# Designing a nanobody against a cyanovirin-N domain protein

The target was the cyanovirin-N domain-containing protein of *Hypholoma sublateritium*.

Target sequence: MQLTTTFIAVFATAFAAFRGAEAQGFGVTCTNPVLSGSILTATCGNGHGGQTNSALDLNACVGLSGGNLVCQSNGDFLAHGCTGCSLIDVVISCDCPGFTFITLDECVTNDFGLLTCS

Starting nanobody, numbered sequentially along the chain: QVQLQESGGGLVQAGGSLRLSCAASGNIFSILATGWYRQAPGKERELVAGILSDGDTKYADSVKGRFTISRDNAKNTVYLQMNSLKPEDTAVYYCAVAVILRTPRGIRGVYWGQGTQVTVSS

This is the structural model for those sequences.
């Protein structure tokens, strides 16, 4: 049923196990994420009690598979026909050409104040 | 953890209507987005309708004008009203929810429902 993780399989959903609560998305330690074109910016904790403003081109982290946004190294999602993208918190949504969305916490992490692809 | 309870599927004649519900429960601080997906036998899963936390809604071209997504924030429930159903709408329908969890760190996650069958007879 679920492909990536699970817990219970009274009924089979729990293959798995899980994506773990300890997944480290940038949303945990960054604030004020903003999307402009393909560029994500945010203010991120740097691990020393301070913060860094950082920017990352999401074409490096996000691609398209079967019409759906996916985490993909150098996925180049805009070149594959995605338009109309917008951001709410860590969720990006686009028309690619059909509507699709993904949580960027799966694709982007905070590396000591710098946004990087996971 | 977050649990999604889907309901409202079933068998209906072409031209009929169904209303699907997806109720979320668990340690949710806020819901960022909900999507309804469908998968017919032999086809890839496709997103059919989505609603974002700001209220913006989006639809696949194949369902525009026939399907309406809506939500009840007090119940953490999202609905898909499906009107003028066609045999090609036959599929298993899944909801998926992007959330911020009520944990000390505010971890974000995506959770999927178990799926509910919709069958539209000609």
């Amino acid at each position: 049923m679920q492909l990536t993780t699970t817990f219970i399989a009274v009924f089979a959903t729990a293959f798995a196990a899980f994506r773990g609560a300890e997944a480290q998305g940038f949303g945990v330690t960054c604030t004020n994420p903003v999307l402009s074109g393909s560029i994500l910016t945010a203010t991120c904790g740097n691990g020393h009690g301070g913060q860094t403003n950082s920017a990352l081109d999401l074409n490096a982290c996000v691609g398209l598979s079967g019409g759906n946004l996916v985490c993909q190294s150098n996925g180049d999602f805009l070149a594959h026909g995605c338009t109309g993208c917008s951001l709410i918190d860590v969720v990006i949504s686009c028309d690619c050409p059909g509507f699709t969305f993904i949580t960027l916490d799966e694709c982007v992490t905070n590396d000591f104040g710098l946004l990087t692809c996971s | 953890q977050v649990q999604l309870q889907e309901s409202g599927g079933g068998l209906v004649q072409a031209g009929g209507s169904l209303r699907l519900s997806c109720a979320a429960s668990g340690n949710i601080f806020s819901i960022l987005a909900t999507g309804w997906y469908r998968q017919a036998p032999g086809k890839e899963r496709e997103l059919v309708a989505g609603i974002l936390s700001d209220g913006d809604t989006k639809y696949a071209d194949s369902v525009k004008g026939r399907f309406t997504i809506s939500r009840d924030n007090a119940k953490n429930t999202v609905y898909l009203q499906m009107n003028s159903l066609k045999p090609e709408d036959t599929a298993v329908y899944y909801c998926a929810v992007a959330v911020i969890l009520r944990t000390p760190r505010g971890i974000r996650g995506v959770y999927w429902g178990q799926g509910t069958q919709v069958t539209v007879s000609s």

Every structure and binding effect described here was predicted in silico, and none was measured.

1. The first variant combined L52K and I107L. In the starting nanobody, the initial reference, CDR2 residue Leu52 rested against target Ile88, while CDR3 residue Ile107 grazed target Ala21 and Val28. The variant greatly underperformed in silico and could not be placed reliably on the target. A charged lysine probably suited the nonpolar Ile88 poorly, although neither replacement was tested alone.

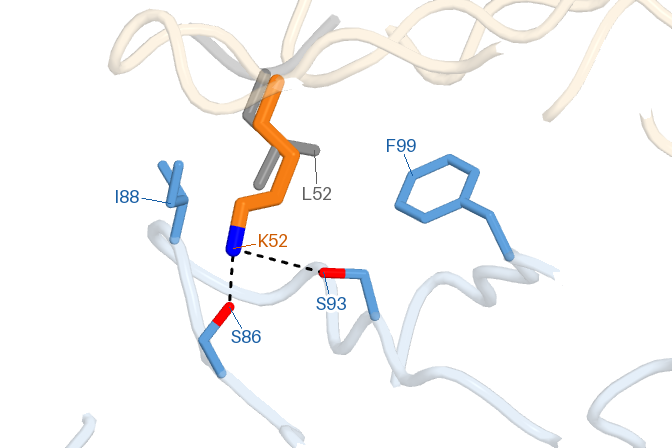
L52K is shown near target Ser86, Ile88, Ser93 and Phe99, with the old side chain gray, the new one orange and target residues blue. Here and below, any dashes link polar atoms that lie close in one sampled model; the text goes by what most predictions agree on, which may be fewer bonds.

2. Next came L32P, S53G, D54K and K58Y. Nanobody Leu32 lay against target Asp89 and Val91, Asp54 and more faintly Ser53 touched target Ile88, and Lys58 met target Phe99. In silico, this combination underperformed the reference by a wide margin. No dependable complex emerged. Proline restricts a backbone and glycine loosens it, so altered loop shapes may have compounded any loss of contacts.

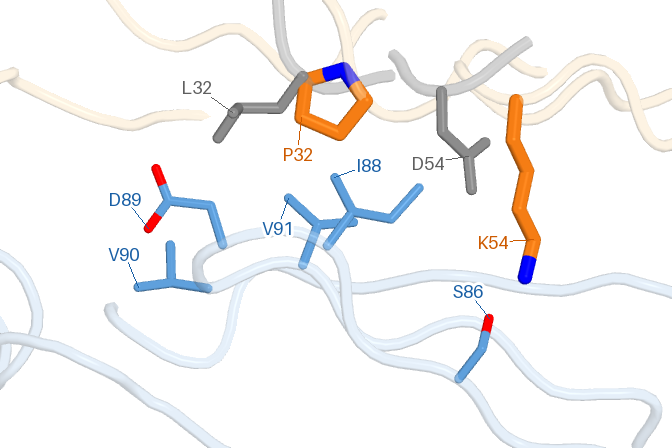
L32P and D54K are shown with target Ser86, Ile88, Asp89, Val90 and Val91.

3. T34D and D54V replaced a threonine that brushed target Phe101 and an aspartate that leaned on target Ile88. The pair underperformed severely in silico, leaving the binding geometry uncertain. Valine would seem a reasonable neighbour for isoleucine, so the new charge near an aromatic ring was one suspect, but either replacement could have been responsible.

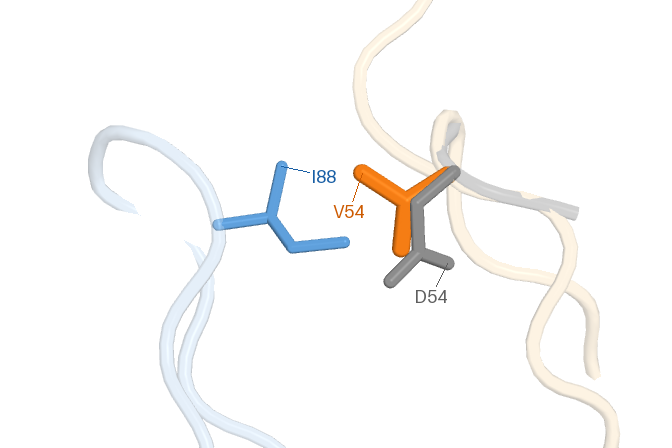
D54V is shown beside target Ile88, with the variant laid onto the reference pose.

4. L32Y alone changed the CDR1 leucine that contacted target Asp89 and Val91. This variant greatly underperformed in silico and had no well-defined position on the target. Here the loss belonged to a single replacement. Tyrosine is longer and more rigid than leucine, and its ring may not have fitted against this part of the target.

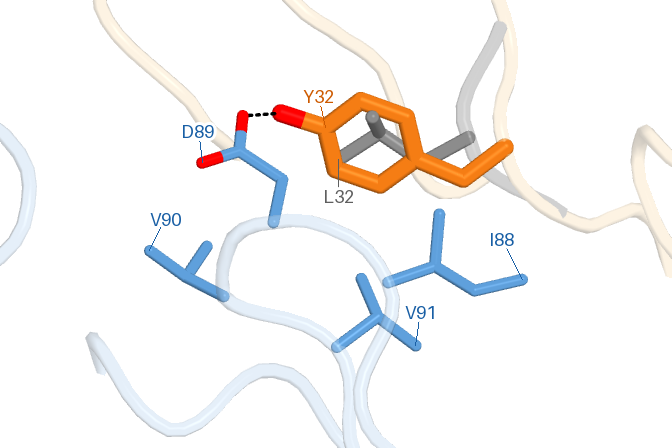
L32Y is shown with target Ile88, Asp89, Val90 and Val91.

5. R108T replaced a CDR3 arginine that formed a salt bridge with target Asp89, hydrogen-bonded to the backbone of target Gly27, and lay against target Gly27, Val90 and Asp105. The variant underperformed heavily in silico, with no reliable binding mode. Threonine is short and neutral, and presumably could supply neither the reach nor the charge that suited arginine to this acidic site.

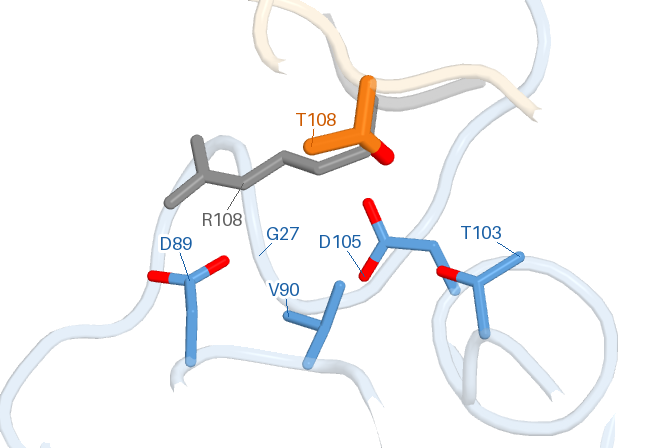
R108T is overlaid on the reference pose among target Gly27, Asp89, Val90, Thr103 and Asp105.

6. L32Y was then paired with G50Y, altering the leucine beside target Asp89 and Val91 and a CDR2 glycine that just reached target Phe99. Together they greatly underperformed the reference in silico. The contacts could not be resolved. Because L32Y had caused a large loss alone, the result showed only that G50Y did not rescue it.

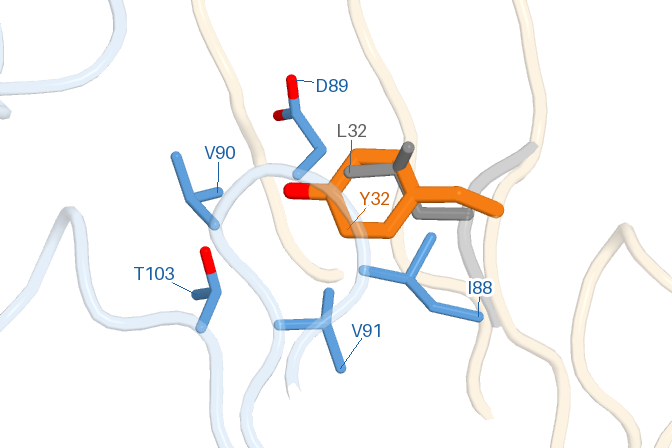
L32Y is overlaid on the reference pose near target Ile88, Asp89, Val90, Val91 and Thr103.

7. R105N and R108P removed two CDR3 arginines, the first touching target Val28 and the second linking target Gly27 and Asp89. In silico, the variant underperformed by a large margin, and its placement was uncertain. Proline could not reproduce the salt bridge and may also have bent the loop. The contribution of R105N remained unknown.

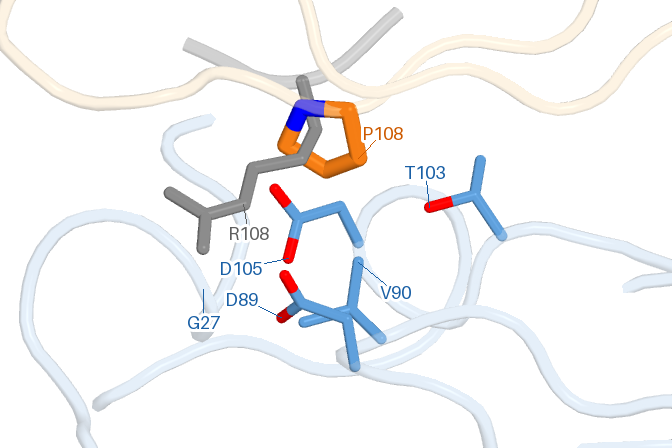
R108P is shown with target Gly27, Asp89, Val90, Thr103 and Asp105.

8. L32H and R108K changed two neighbours of target Asp89: the leucine that also touched target Val91, and the arginine that also bonded to target Gly27. This pair underperformed severely in silico and gave no trustworthy interface. Lysine retained the charge but lacked arginine's broad hydrogen-bonding group, which may have mattered. The more polar histidine ring at position 32 was an equally possible cause.

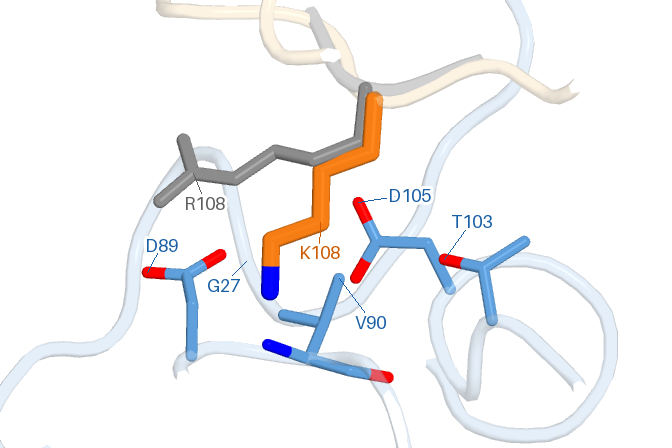
R108K is superimposed on the reference pose with target Gly27, Asp89, Val90, Thr103 and Asp105.

9. L32I, G50Y, R105Y and R108I were introduced together. In the reference nanobody, Leu32 met target Asp89 and Val91, Gly50 grazed target Phe99, Arg105 touched target Val28, and Arg108 paired with target Asp89. The variant greatly underperformed in silico, with no settled orientation. Isoleucine at 108 could form neither of arginine's polar links, a likely cost that could not be separated from the others.

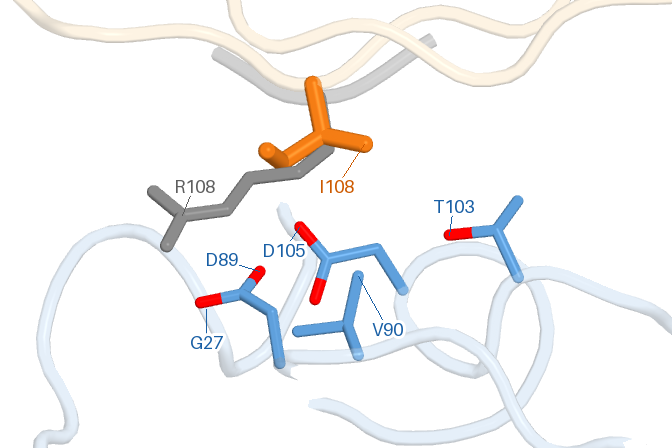
R108I is laid onto the reference pose beside target Gly27, Asp89, Val90, Thr103 and Asp105.

10. Another variant carried G35Y, A96I, R108W and Y111D. Nanobody Gly35 and Ala96 lightly touched target Phe101, Arg108 engaged target Gly27 and Asp89, and Tyr111 had no consistent partner. The set underperformed heavily in silico, and no credible complex was obtained. Larger side chains may have crowded target Phe101, while tryptophan offered bulk without arginine's charge.

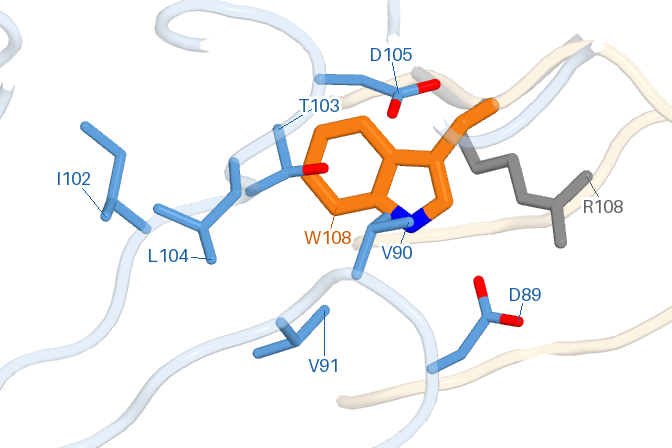
R108W is overlaid on the reference pose near target residues including Asp89, Val90, Thr103 and Asp105.

11. A98S added a hydroxyl to a CDR3 alanine that only skimmed target Val91. The variant outperformed the reference in silico. Nanobody Ser98 formed a hydrogen bond with target Thr103, on a strand. The gain probably came from giving that threonine a polar partner while adding very little volume. A98S was carried forward in the new reference.

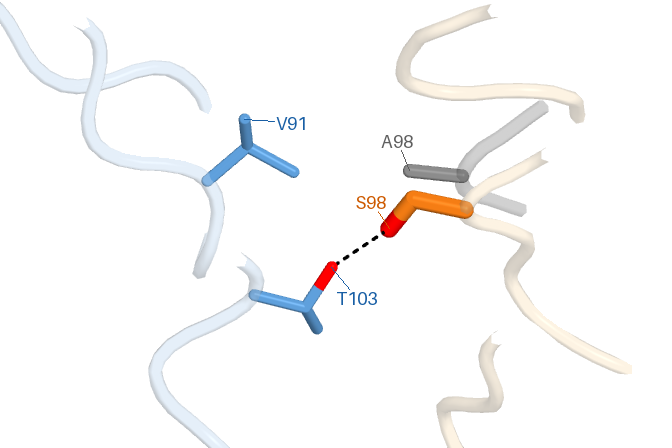
A98S is shown with target Val91 and Thr103.

12. S53I and V110T replaced a CDR2 serine that brushed target Ile88 and a CDR3 valine that rested on target Thr103 and Glu106. In silico, this variant greatly outperformed the reference and took its place. Nanobody Thr110 hydrogen-bonded to both Thr103 and Glu106 of the target and made a backbone hydrogen bond with the latter, whereas Ile53 still only brushed its partner. Threonine resembles valine in shape but carries a hydroxyl, which likely suited these polar neighbours. The contacts thus pointed toward V110T, though its effect was not isolated.

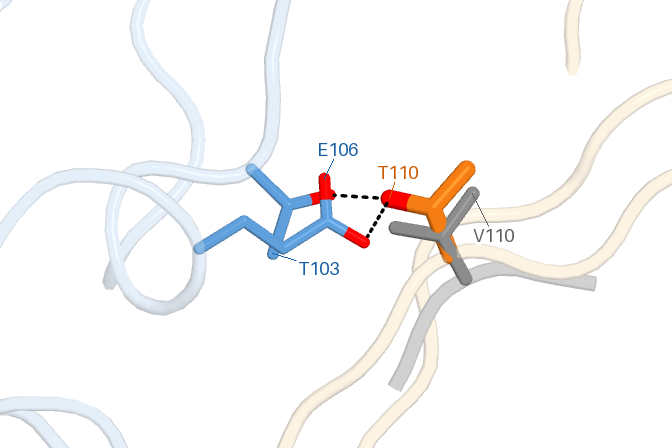
V110T is shown with target Thr103 and Glu106.

13. S98H, R105T, R108V and T110D all fell in CDR3. Nanobody Ser98 and Thr110 bonded to target Thr103, and Thr110 also to target Glu106. Arg105 now bonded to target Gln24 and touched target Val28, while Arg108 held target Gly27 and Asp89. The variant underperformed by a wide margin in silico and could not be positioned with confidence. Removal of the salt bridge and repulsion between nanobody Asp110 and target Glu106 were both plausible causes.

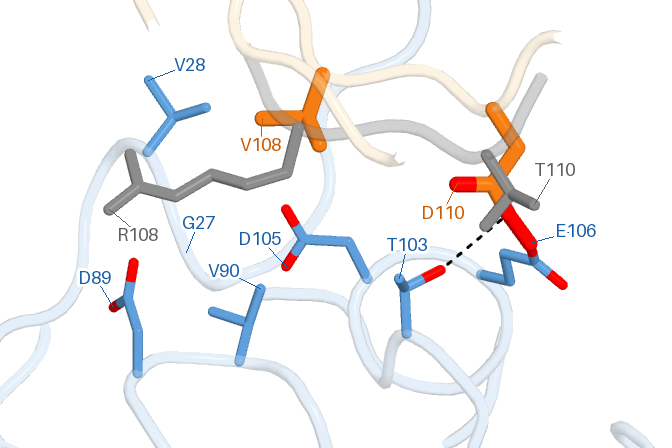
R108V and T110D are shown with target Gly27, Val28, Asp89, Val90, Thr103, Asp105 and Glu106.

14. L52V, S98Y, R108N and T110S changed the leucine against target Ile88, the arginine paired with target Asp89, and both hydrogen-bonding partners of target Thr103. This combination greatly underperformed in silico, leaving no dependable contacts to inspect. Serine preserved a hydroxyl at 110, but tyrosine may have been too large at 98, and asparagine lacked the length and charge of arginine.

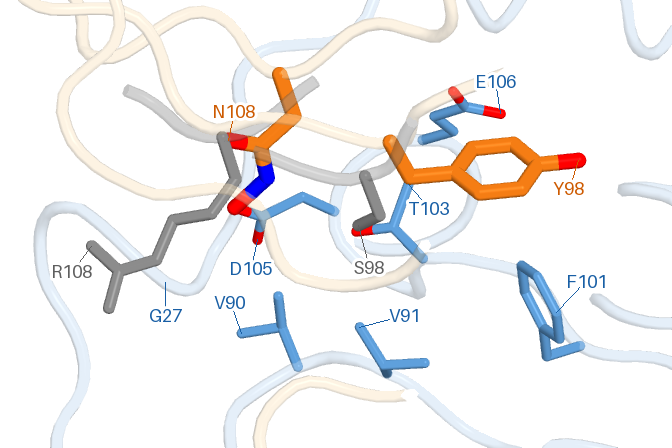
R108N and S98Y are shown with target Gly27, Val90, Val91, Phe101, Thr103, Asp105 and Glu106.

15. S30R, K58R, R105L and G106R were made together. Nanobody Ser30 had no regular contact, Lys58 lay against target Phe99, Arg105 engaged target Gln24 and Val28, and Gly106 grazed that same valine. The variant outperformed the reference in silico, and all four replacements were kept. Nanobody Arg58 retained the contact with target Phe99 and added a salt bridge to target Asp95. Leu105 gave up the hydrogen bond but stayed against target Val28, which Arg106 only grazed, and Arg30 found no steady partner. The new salt bridge was a likely contributor, but the gain belonged to the set.

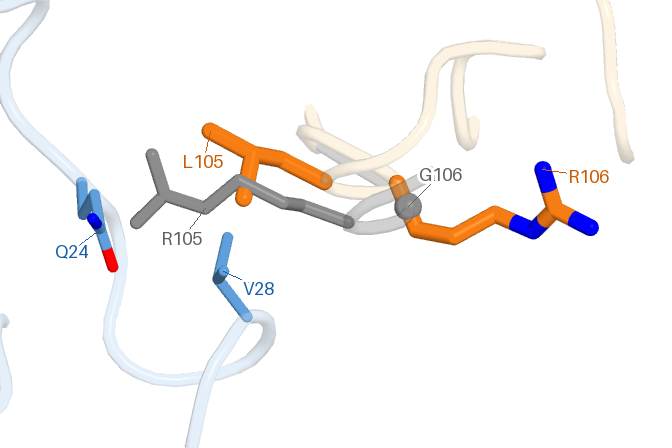
R105L and G106R are shown with target Gln24 and Val28.

16. A33V and G109R enlarged a CDR1 alanine seated on target Phe101 and a CDR3 glycine in faint contact with target Thr103 and Glu106. In silico, the pair underperformed the reference. Nanobody Val33 reached target Val91 as well as Phe101, while Arg109 added only a glancing contact with target Glu22. Elsewhere, nanobody Tyr37 gained contact with target Phe101, and Asp54 lost contact with target Ile88. The extra bulk may have shifted the fit at a cost that the new contacts did not repay.

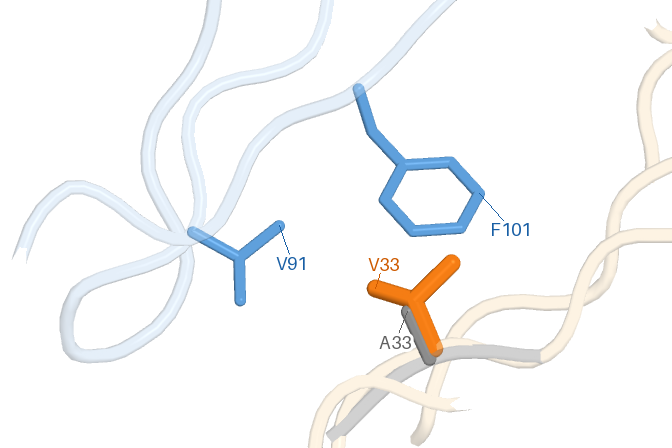
A33V is shown with target Val91 and Phe101.

17. I100A shortened a CDR3 isoleucine that made only marginal contact with target Asp89. This variant underperformed in silico, and the alanine had no persistent contact with the target. So small a change at the interface did not readily explain the loss. The isoleucine may have helped to support the shape of its own loop.

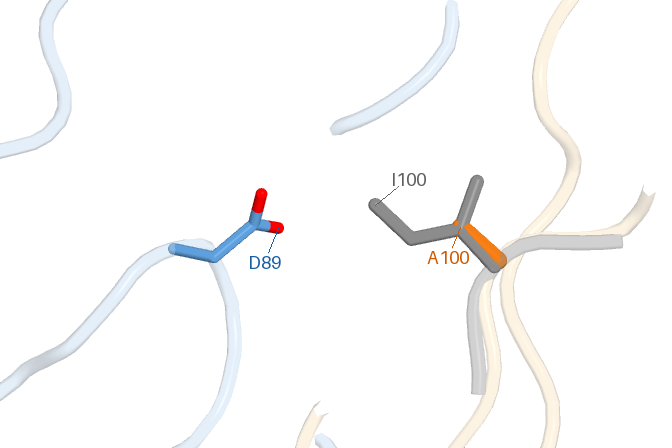
I100A is shown beside target Asp89.

18. L52H, I53V, I100F and I107T spanned CDR2 and CDR3. Nanobody Leu52 and Ile53 both now lay against target Ile88, Ile100 skimmed target Asp89, and Ile107 brushed target Glu22 and Val28. The variant underperformed severely in silico, with no reliable placement. Disturbed nonpolar packing around target Ile88 was one possible reason, consistent with the other variants that replaced Leu52, although each included further changes.

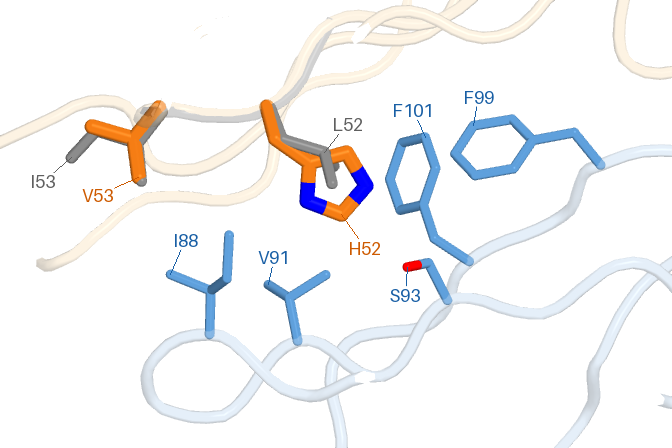
L52H and I53V are overlaid on the reference pose with target Ile88, Val91, Ser93, Phe99 and Phe101.

The best design was variant 15, which carried S30R, S53I, K58R, A98S, R105L, G106R and V110T. It greatly outperformed the starting nanobody in silico, and its interface was predicted with confidence.

Final sequence: QVQLQESGGGLVQAGGSLRLSCAASGNIFRILATGWYRQAPGKERELVAGILIDGDTRYADSVKGRFTISRDNAKNTVYLQMNSLKPEDTAVYYCAVSVILRTPLRIRGTYWGQGTQVTVSS

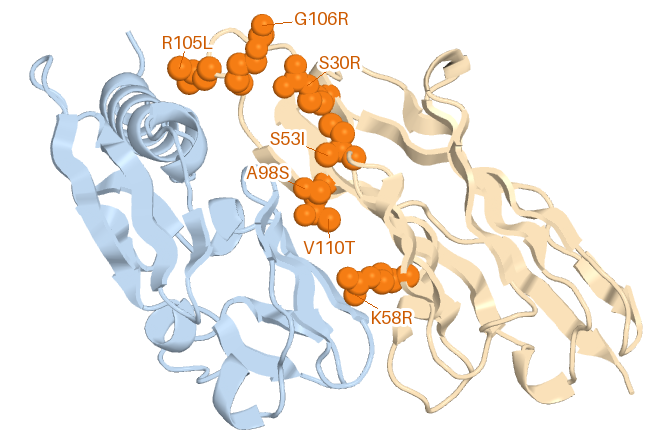
The final complex is shown with the target pale blue, the nanobody pale orange and the side chains that differ from the start as orange spheres.

The predictions favored a binder that matched the target's polar sites with well-placed partners. In the nanobody, these were Arg108, reaching target Asp89 and the Gly27 backbone, and Arg58, spanning target Asp95 and Phe99. Small hydroxyl-bearing side chains suited positions 98 and 110, with serine bonding to target Thr103 and threonine to both Thr103 and Glu106. Framework Glu44 and Arg45 added backbone-mediated hydrogen bonds with target Gly66 and Asn68, respectively.

The target's nonpolar patches were met mainly by aliphatic side chains. Nanobody Leu32 covered target Val91, Ala33 met target Phe101, Leu47 lay across target Phe99 and Phe101, and Leu105 touched target Val28. Nanobody Leu52 and Ile53, together with Asp54, gathered around target Ile88.

Single replacements argued most directly against tyrosine at nanobody position 32, threonine at 108 and alanine at 100. Combined replacements suggested, less firmly, avoiding changes to Leu52, added bulk near target Phe101, rings at 98 and a negative charge at 110. Every variant that replaced Leu32 or Arg108 greatly underperformed in silico, so the predictions favored preserving both while adding compact hydrogen-bonding partners for target Thr103 and Glu106.